# Side-chain changes in a minibinder for a YbaB/EbfC family protein

The target is a YbaB/EbfC DNA-binding family protein from Pseudonocardiaceae.

Target sequence: MSEGTARDLFSGDPAAIEAGLDDWVAELERNAEHYQELQRRVDDVRLTATSPNGAVTVTVDASGALVDATFTPKVLNTAPEELGRQLMAAVGQARARITDEVGRAAAETVGGDGAQRITGYYREKFGVPDERPGRRDRAEDVDGSVYHQEGF

Starting minibinder: SPPSPEDIELARAIVRVARRRLLRRKAADPENAEKIQRKIESVEELLRQVEAGEMSIDEFEYRLALVLAQ

Computed backbone of the complex, before any changes:
């Protein structure tokens, strides 16, 4: 009857371990509709970014795969090597948003420990979102007082 | 990260339980037996990937939830 992860169920009497795993799997089954909704949201993730010089705009899906790329007339004034860097920068910008987008969807659908595990998986794959709102908490680094406009 | 030997044993135990539950549902619901059989096969494939070191325990748990939700 442990509420933790499945790992917490590995100590103790074998019959209790079996019953605990059965309860844990049953909980996943009861949460099935929320996982179905999460899967739909993840399947629909499209993250778009435009390169710094504006020459290329890319779209990635939740797997990080490039699913679209468009170019503007600025390519006519962009050297081939620079266009390659612009493309990779745009791809990197779009991919950097995957973990946060999926993590938000997971929090809104499955919540709890399930959302944390899903966010952890995406974080390993695509990098760290603001893992805790530490950047917002670091607003004490004076987002408001940045407005004093001198002396920095 | 590759799963530890303990993670692999955990995944085996989870799949044993999940498979047992799915087989019971399959026997009770012949009209959906083929769909349930595909779930069993998907669960077994997840275990194979964990045992091969291709999947972490966190990813296994996430994907297992998705299979059971279908």
């Amino acid at each position: 009857m442990s509420e933790g992860t499945a790992r917490d169920l590995f100590s103790g009497d074998p019959a209790a371990i079996e019953a605990g795993l059965d309860d844990w799997v049953a909980e996943l089954e009861r949460n099935a509709e929320h996982y179905q909704e999460l899967q739909r949201r993840v399947d629909d993730v499209r993250l778009t970014a435009t390169s710094p010089n504006g020459a290329v705009t890319v779209t990635v899906d939740a797997s990080g795969a490039l699913v679209d790329a468009t170019f503007t007339p600025k390519v006519l004034n962009t050297a081939p090597e620079e266009l390659g860097r612009q493309l990779m920068a745009a791809v990197g910008q779009a991919r950097a948003r995957i973990t946060d987008e999926v993590g938000r969807a997971a929090a809104e659908t499955v919540g709890g420990d399930g959302a944390q595990r899903i966010t952890g998986y995406y974080r390993e794959k695509f990098g760290v979102p603001d893992e805790r709102p530490g950047r917002r908490d670091r607003a004490e680094d004076v987002d408001g007082s940045v407005y004093h406009q001198e002396g920095f | 990260s590759p799963p530890s030997p303990e993670d692999i044993e955990l995944a085996r135990a989870i799949v044993r339980v999940a498979r047992r539950r799915l087989l019971r549902r399959k026997a009770a619901d012949p009209e959906n037996a083929e769909k349930i059989q595909r779930k069993i096969e998907s669960v077994e494939e997840l275990l194979r990937q964990v045992e091969a070191g291709e999947m972490s325990i966190d990813e296994f748990e996430y994907r297992l939830a998705l299979v059971l939700a279908q």

None of these binders was made or tested, so every structure and binding effect described here is a prediction.

## Leucine 66 to phenylalanine

Changing leucine 66 to phenylalanine, in the binder's third helix, was predicted to strengthen binding. Leucine had rested against the target's Tyr35, while the larger ring also reached Leu38 and Gln39, probably covering more of that helix. Nearby, binder Tyr62 gained a hydrogen bond to target Tyr122, though binder Glu61 lost its salt bridge to Arg117. This variant became the baseline.

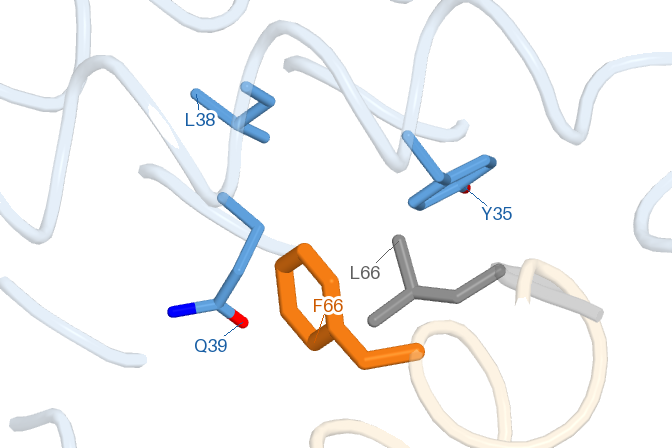
Leucine 66 (gray, old side chain) to phenylalanine (orange, new side chain), with the target's Tyr35, Leu38 and Gln39 in blue. These views use one predicted model apiece and draw its polar contacts as dashes; the discussion ignores those that don't recur across predictions.

## Phenylalanine 66 to alanine

With phenylalanine 66 changed to alanine, predicted affinity decreased sharply. The binder could no longer be placed reliably on the target. A methyl group presumably could not fill the space that the ring had occupied against target Tyr35, Leu38 and Gln39.

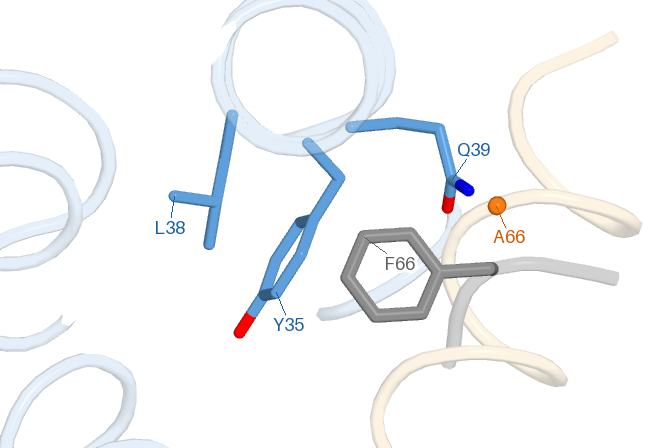
Phenylalanine 66 to alanine, beside target Tyr35, Leu38 and Gln39.

## Arginine 25 to phenylalanine

Changing arginine 25 to phenylalanine, in the binder's first helix, left predicted affinity about the same. A salt bridge to target Glu29 gave way to simple contact between the ring and that glutamate, suggesting that the charge pair was dispensable. The baseline kept its arginine.

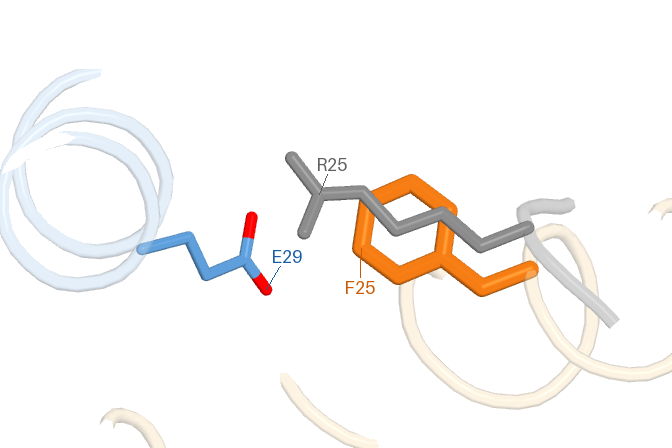
Arginine 25 to phenylalanine, next to target Glu29.

## Phenylalanine 66 to lysine

The variant changing phenylalanine 66 to lysine ranked far below the baseline. Its bound arrangement was too uncertain to interpret. Lysine is long, but a flexible chain with a charged tip is probably a poor substitute for a ring against target Tyr35 and Leu38.

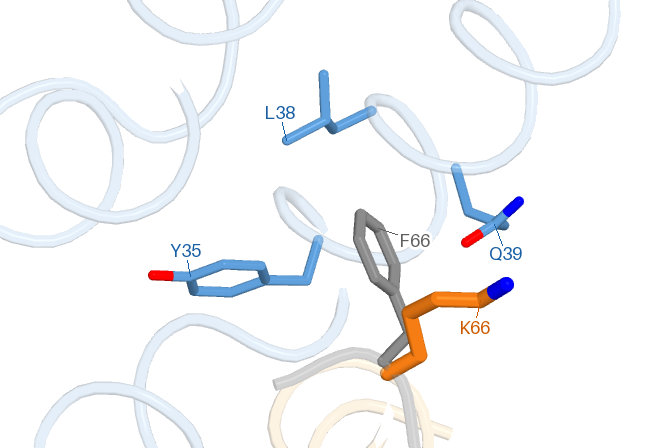
Phenylalanine 66 to lysine, with the target's Tyr35, Leu38 and Gln39.

## Glutamate 59 to serine

Changing glutamate 59 to serine, in the third helix, was predicted to weaken binding. Glutamate had only grazed target Tyr121, whereas serine sat against it and hydrogen-bonded to Glu124. Elsewhere, binder Ile14 lost contact with Leu21, Ala65 with Leu28, and Tyr62 lost its hydrogen bond to Tyr122. Those losses may have outweighed the local gains.

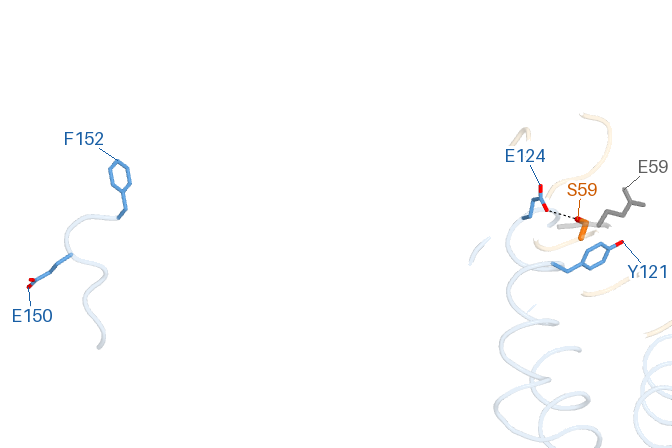
Glutamate 59 to serine, near target Tyr121, Glu124, Glu150 and Phe152.

## Glutamate 59 to valine

Predicted affinity also decreased when glutamate 59 was changed to valine. Valine made fuller contact with target Tyr121 and nothing was lost elsewhere, so the contacts do not explain the result. Both replacements removed a negative charge and favor helices less than glutamate does, either of which might have mattered. Glu59 stayed.

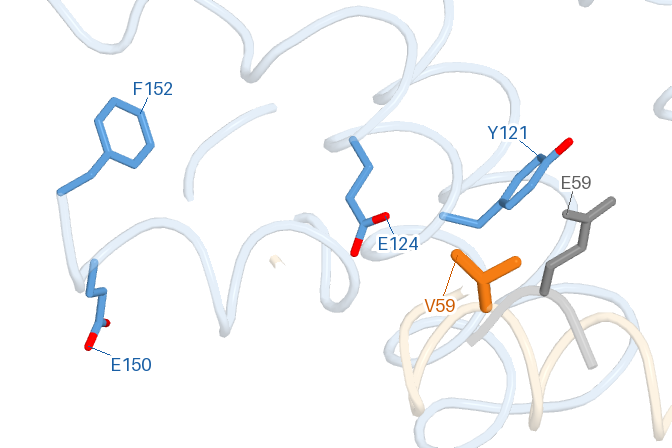
Valine in place of glutamate 59, with target Tyr121, Glu124, Glu150 and Phe152.

## Alanine 18 to phenylalanine

Changing alanine 18 to phenylalanine, in the first helix, made no appreciable difference to predicted binding. Alanine had scarcely reached target Val25, and the ring lay against both Val25 and Trp24. However, binder Val17 lost contact with Val25 and Arg21 with Ala26, so the added bulk may just have traded one set of contacts for another. The change was not kept.

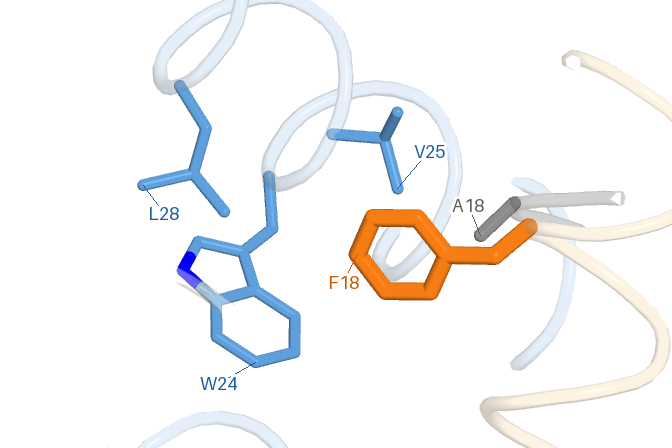
Alanine 18 to phenylalanine, facing target Trp24, Val25 and Leu28.

## Tyrosine 62 to histidine

With tyrosine 62 changed to histidine, the design ranked lower. This third-helix tyrosine had nestled against target Ile118, Tyr121 and Tyr122, and hydrogen-bonded to Tyr122. Histidine still met both tyrosines but lost Ile118 and the hydrogen bond, while binder Phe66 lost contact with Tyr35. The smaller, more polar ring seemed a poorer fit for this largely hydrophobic patch.

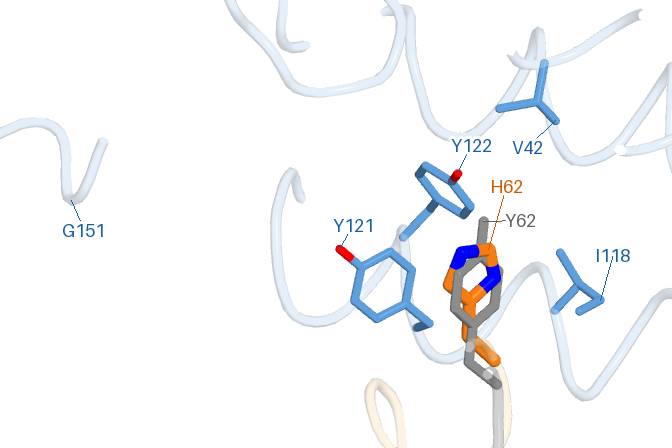
Tyrosine 62 to histidine, among target Val42, Ile118, Tyr121, Tyr122 and Gly151.

## Leucine 64 to arginine

Changing leucine 64 to arginine, also in the third helix, decreased predicted affinity. Both side chains touched target Trp24, but in the variant binder Ile14 and Glu61 no longer did, and binder Arg20 lost its salt bridge to Glu18. A long, charged residue may have unsettled the nonpolar packing around the tryptophan.

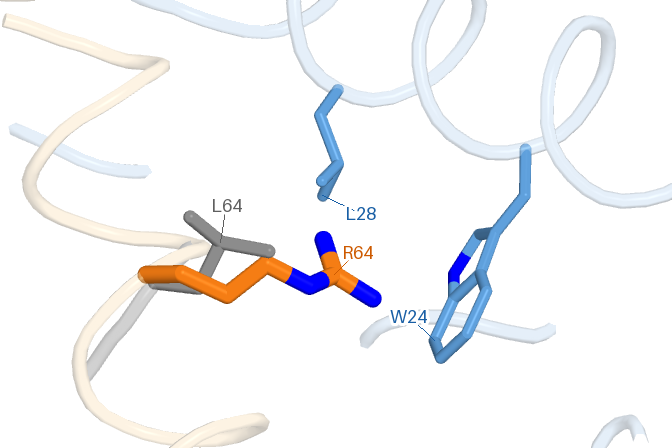
Leucine 64 to arginine, beside target Trp24 and Leu28.

## Phenylalanine 66 to glutamine

Changing phenylalanine 66 to glutamine was predicted to weaken binding greatly. As with alanine and lysine, no dependable model of the complex emerged. Only leucine and phenylalanine had supported one, suggesting that the surface around target Tyr35 calls for a side chain that is both bulky and hydrophobic.

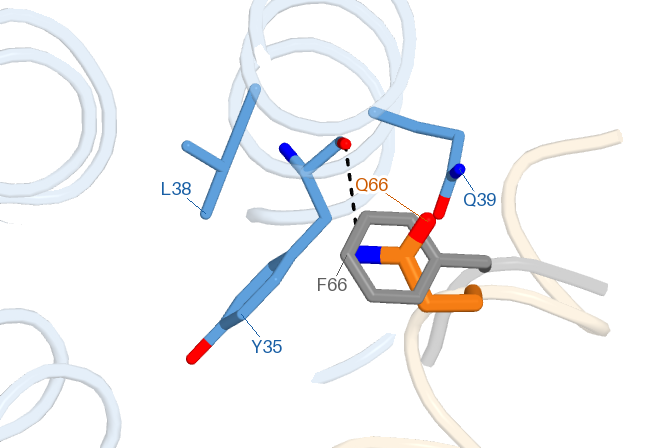
Phenylalanine 66 to glutamine, with target Tyr35, Leu38 and Gln39.

## Arginine 63 to valine

The change of arginine 63 to valine, in the third helix, ranked much lower. Arginine had hydrogen-bonded to the backbone of target Gln149, and without it the binder's placement became uncertain. Valine cannot make that bond and suits helices less well, but the size of the drop is hard to explain from this contact alone.

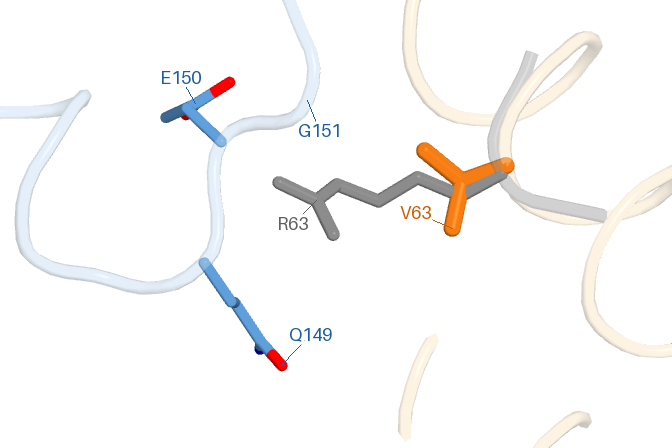
Arginine 63 to valine, with the variant laid onto the earlier design's pose near target Gln149, Glu150 and Gly151.

## Leucine 64 to phenylalanine

When leucine 64 was changed to phenylalanine, predicted affinity increased greatly. Leucine had leaned on target Trp24, and the ring extended that contact to Val25 and Leu28. Binder Leu68 also picked up Val25 and Glu29, although Glu61 lost contact with Trp24. A broad, uncharged ring appeared to cover this hydrophobic helix face better than leucine or arginine. This variant, carrying Phe64 and Phe66, became the baseline.

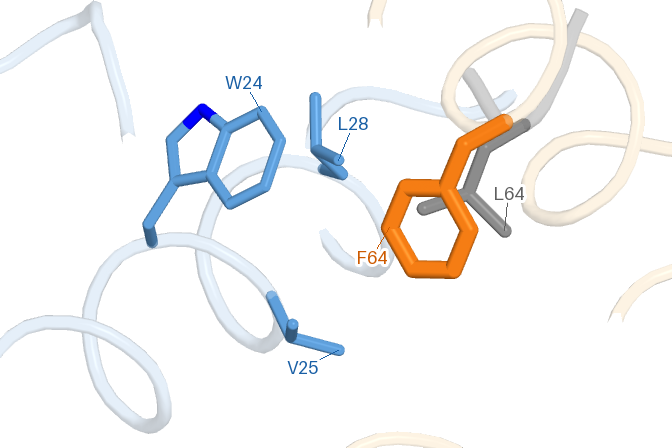
Leucine 64 to phenylalanine, against target Trp24, Val25 and Leu28.

## Glutamate 61 to serine

Changing glutamate 61 to serine was predicted to weaken binding. In the current baseline, this third-helix glutamate again formed a salt bridge with target Arg117, whereas serine only brushed Trp24. Losing the charge pair is a plausible cause, although the bridge was not present in every baseline.

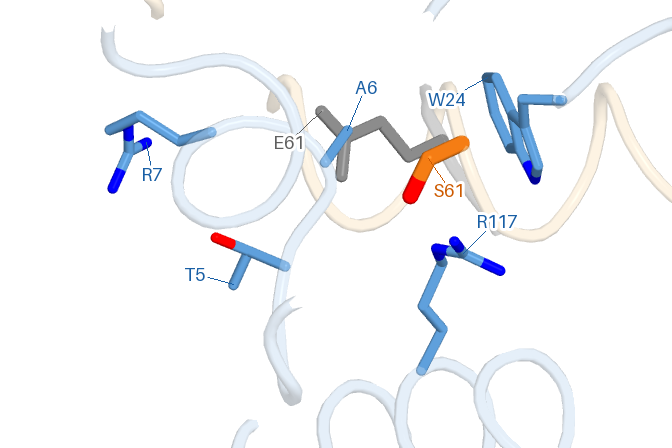
Glutamate 61 to serine, with target Thr5, Ala6, Arg7, Trp24 and Arg117.

## Alanine 65 to proline

The variant changing alanine 65 to proline ranked higher. Both residues sat against target Leu28 and Tyr35. Binder Phe66 gained contact with Ile118, while Glu59 lost Tyr121, Leu68 lost Val25 and Ala69 lost Tyr35.

Proline usually disrupts helices, but this close to the end of the third helix it may have adjusted the fit between the two phenylalanines. The contacts alone do not settle the reason. Pro65 joined Phe64 and Phe66 in the baseline.

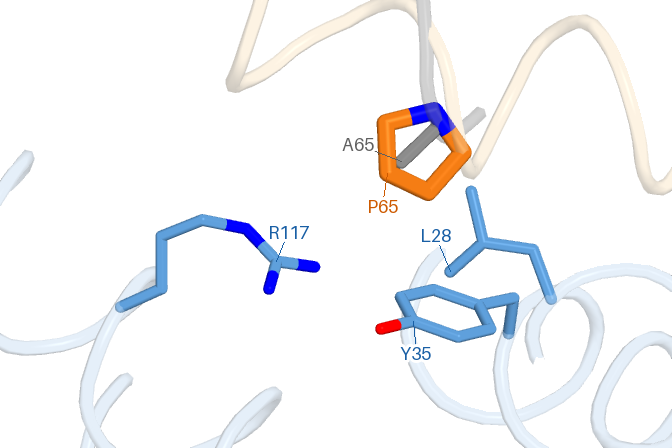
Alanine 65 to proline, near target Leu28, Tyr35 and Arg117.

## Arginine 20 to lysine

Predicted affinity held about level when arginine 20, in the first helix, was changed to lysine. Arginine had formed salt bridges with target Glu18 and Asp22, whereas lysine found no lasting partner. Binder Leu10 also lost Arg7 and Phe10, and Ile14 lost Ala6. These contacts apparently contributed little on balance, and the baseline stayed as it was.

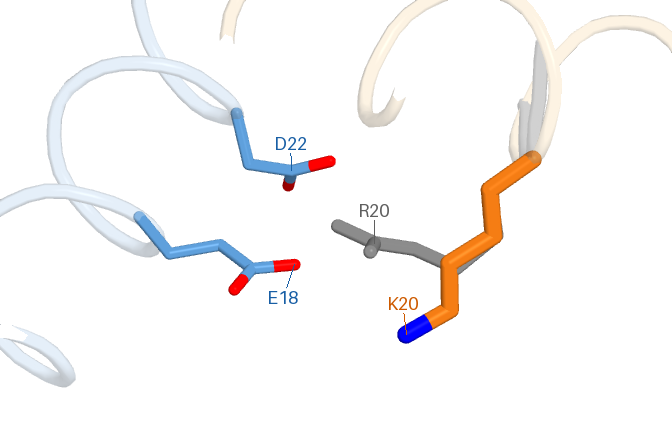
Arginine 20 to lysine, opposite target Glu18 and Asp22.

## Arginine 25 to lysine

Changing arginine 25 to lysine ranked alongside the baseline and was not adopted. Lysine preserved the salt bridge to target Glu29. Since uncharged phenylalanine had also been tolerated, this position seemed fairly indifferent to charge.

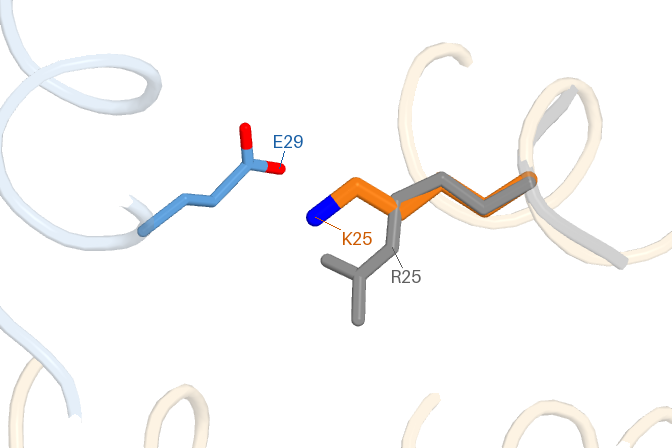
Arginine 25 to lysine, next to target Glu29.

## Isoleucine 57 to aspartate

Changing isoleucine 57 to aspartate, in the third helix, had little effect on predicted affinity and was not kept. Isoleucine had been in marginal contact with target Arg7, and aspartate formed a salt bridge with it. Binder Asp58 gained contact with Tyr121, while Ile14 lost Ala6. Charged groups give up favorable interactions with water to pair, which may have offset the new bridge.

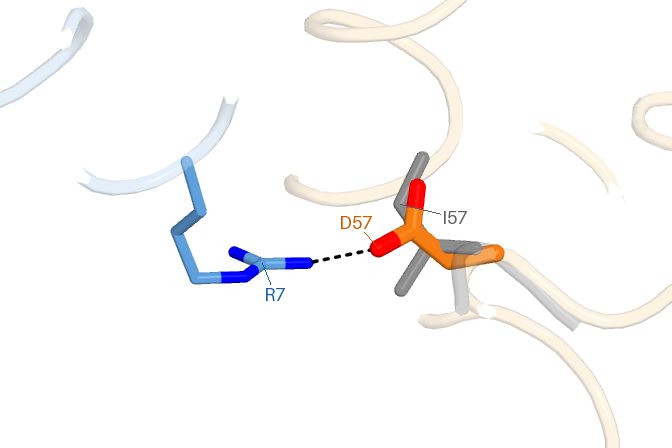
Isoleucine 57 to aspartate, beside target Arg7.

## Arginine 16 to histidine

With arginine 16 changed to histidine, in the first helix, predicted binding was essentially unchanged. The salt bridge to target Glu18 dwindled to a glancing contact, and binder Phe66 lost Ile118. This charge pair, too, appeared to add little. The baseline retained Arg16.

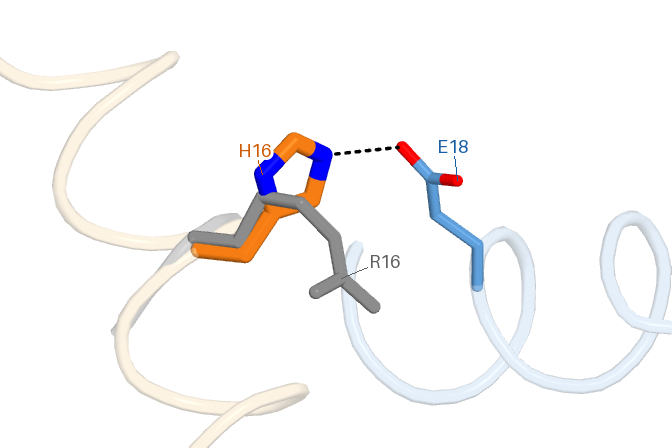
Arginine 16 to histidine, near target Glu18.

## Leucine 10 to isoleucine

The change of leucine 10 to isoleucine, early in the first helix, ranked about the same as the baseline and was not carried forward. Leucine had lain against target Ala6, Arg7 and Phe10, but its isomer made no consistent contact. Binder Ile14 also lost Leu21, and Phe66 lost Ile118. The contacts do not explain why these losses cost so little.

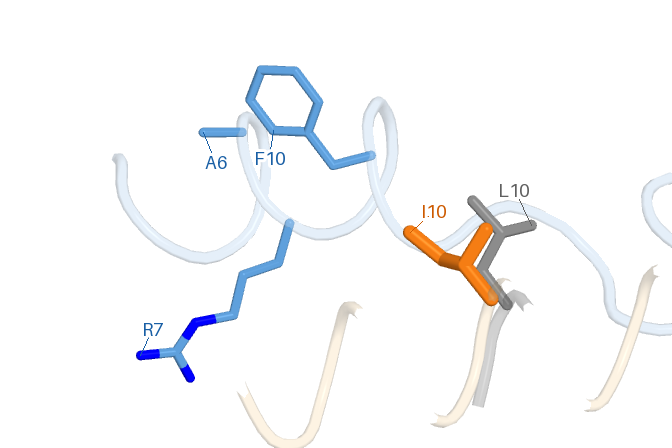
Leucine 10 to isoleucine, with target Ala6, Arg7 and Phe10.

## The final design

The best design combined leucine 66 to phenylalanine, leucine 64 to phenylalanine and alanine 65 to proline. It ranked far higher than the starting minibinder, and its interface was predicted with confidence.

Final sequence: SPPSPEDIELARAIVRVARRRLLRRKAADPENAEKIQRKIESVEELLRQVEAGEMSIDEFEYRFPFVLAQ

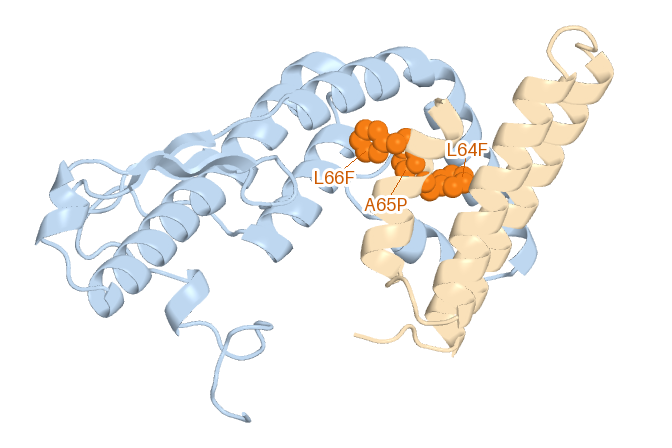
The final complex, with the target in pale blue, the binder in pale orange and the side chains that differ from the start as orange spheres.

## What this target wants from a binder

The predictions favor large hydrophobic side chains on the binder's third helix. Phenylalanine suits position 64, against target Trp24, Val25 and Leu28, and position 66, against Tyr35, Leu38, Gln39 and Ile118. Tyrosine at 62 covers target Ile118, Tyr121 and Tyr122 and adds a hydrogen bond. Proline is preferred to alanine at 65, though it was tried only with both phenylalanines present.

Around this core, the predictions favor keeping the binder's Glu59, Glu61 and Arg63, for less certain reasons. They argue against small, polar or charged residues at 66, arginine at 64 and histidine at 62.

The first helix offers arginines to the target's Glu18, Asp22 and Glu29, but single changes at binder positions 16, 20 and 25 hardly moved predicted affinity, and neither did those at 10 and 18. Extra contacts did not always help, either. The predicted gains came from positions 64 to 66, where nonpolar rings met the target's hydrophobic helix surfaces.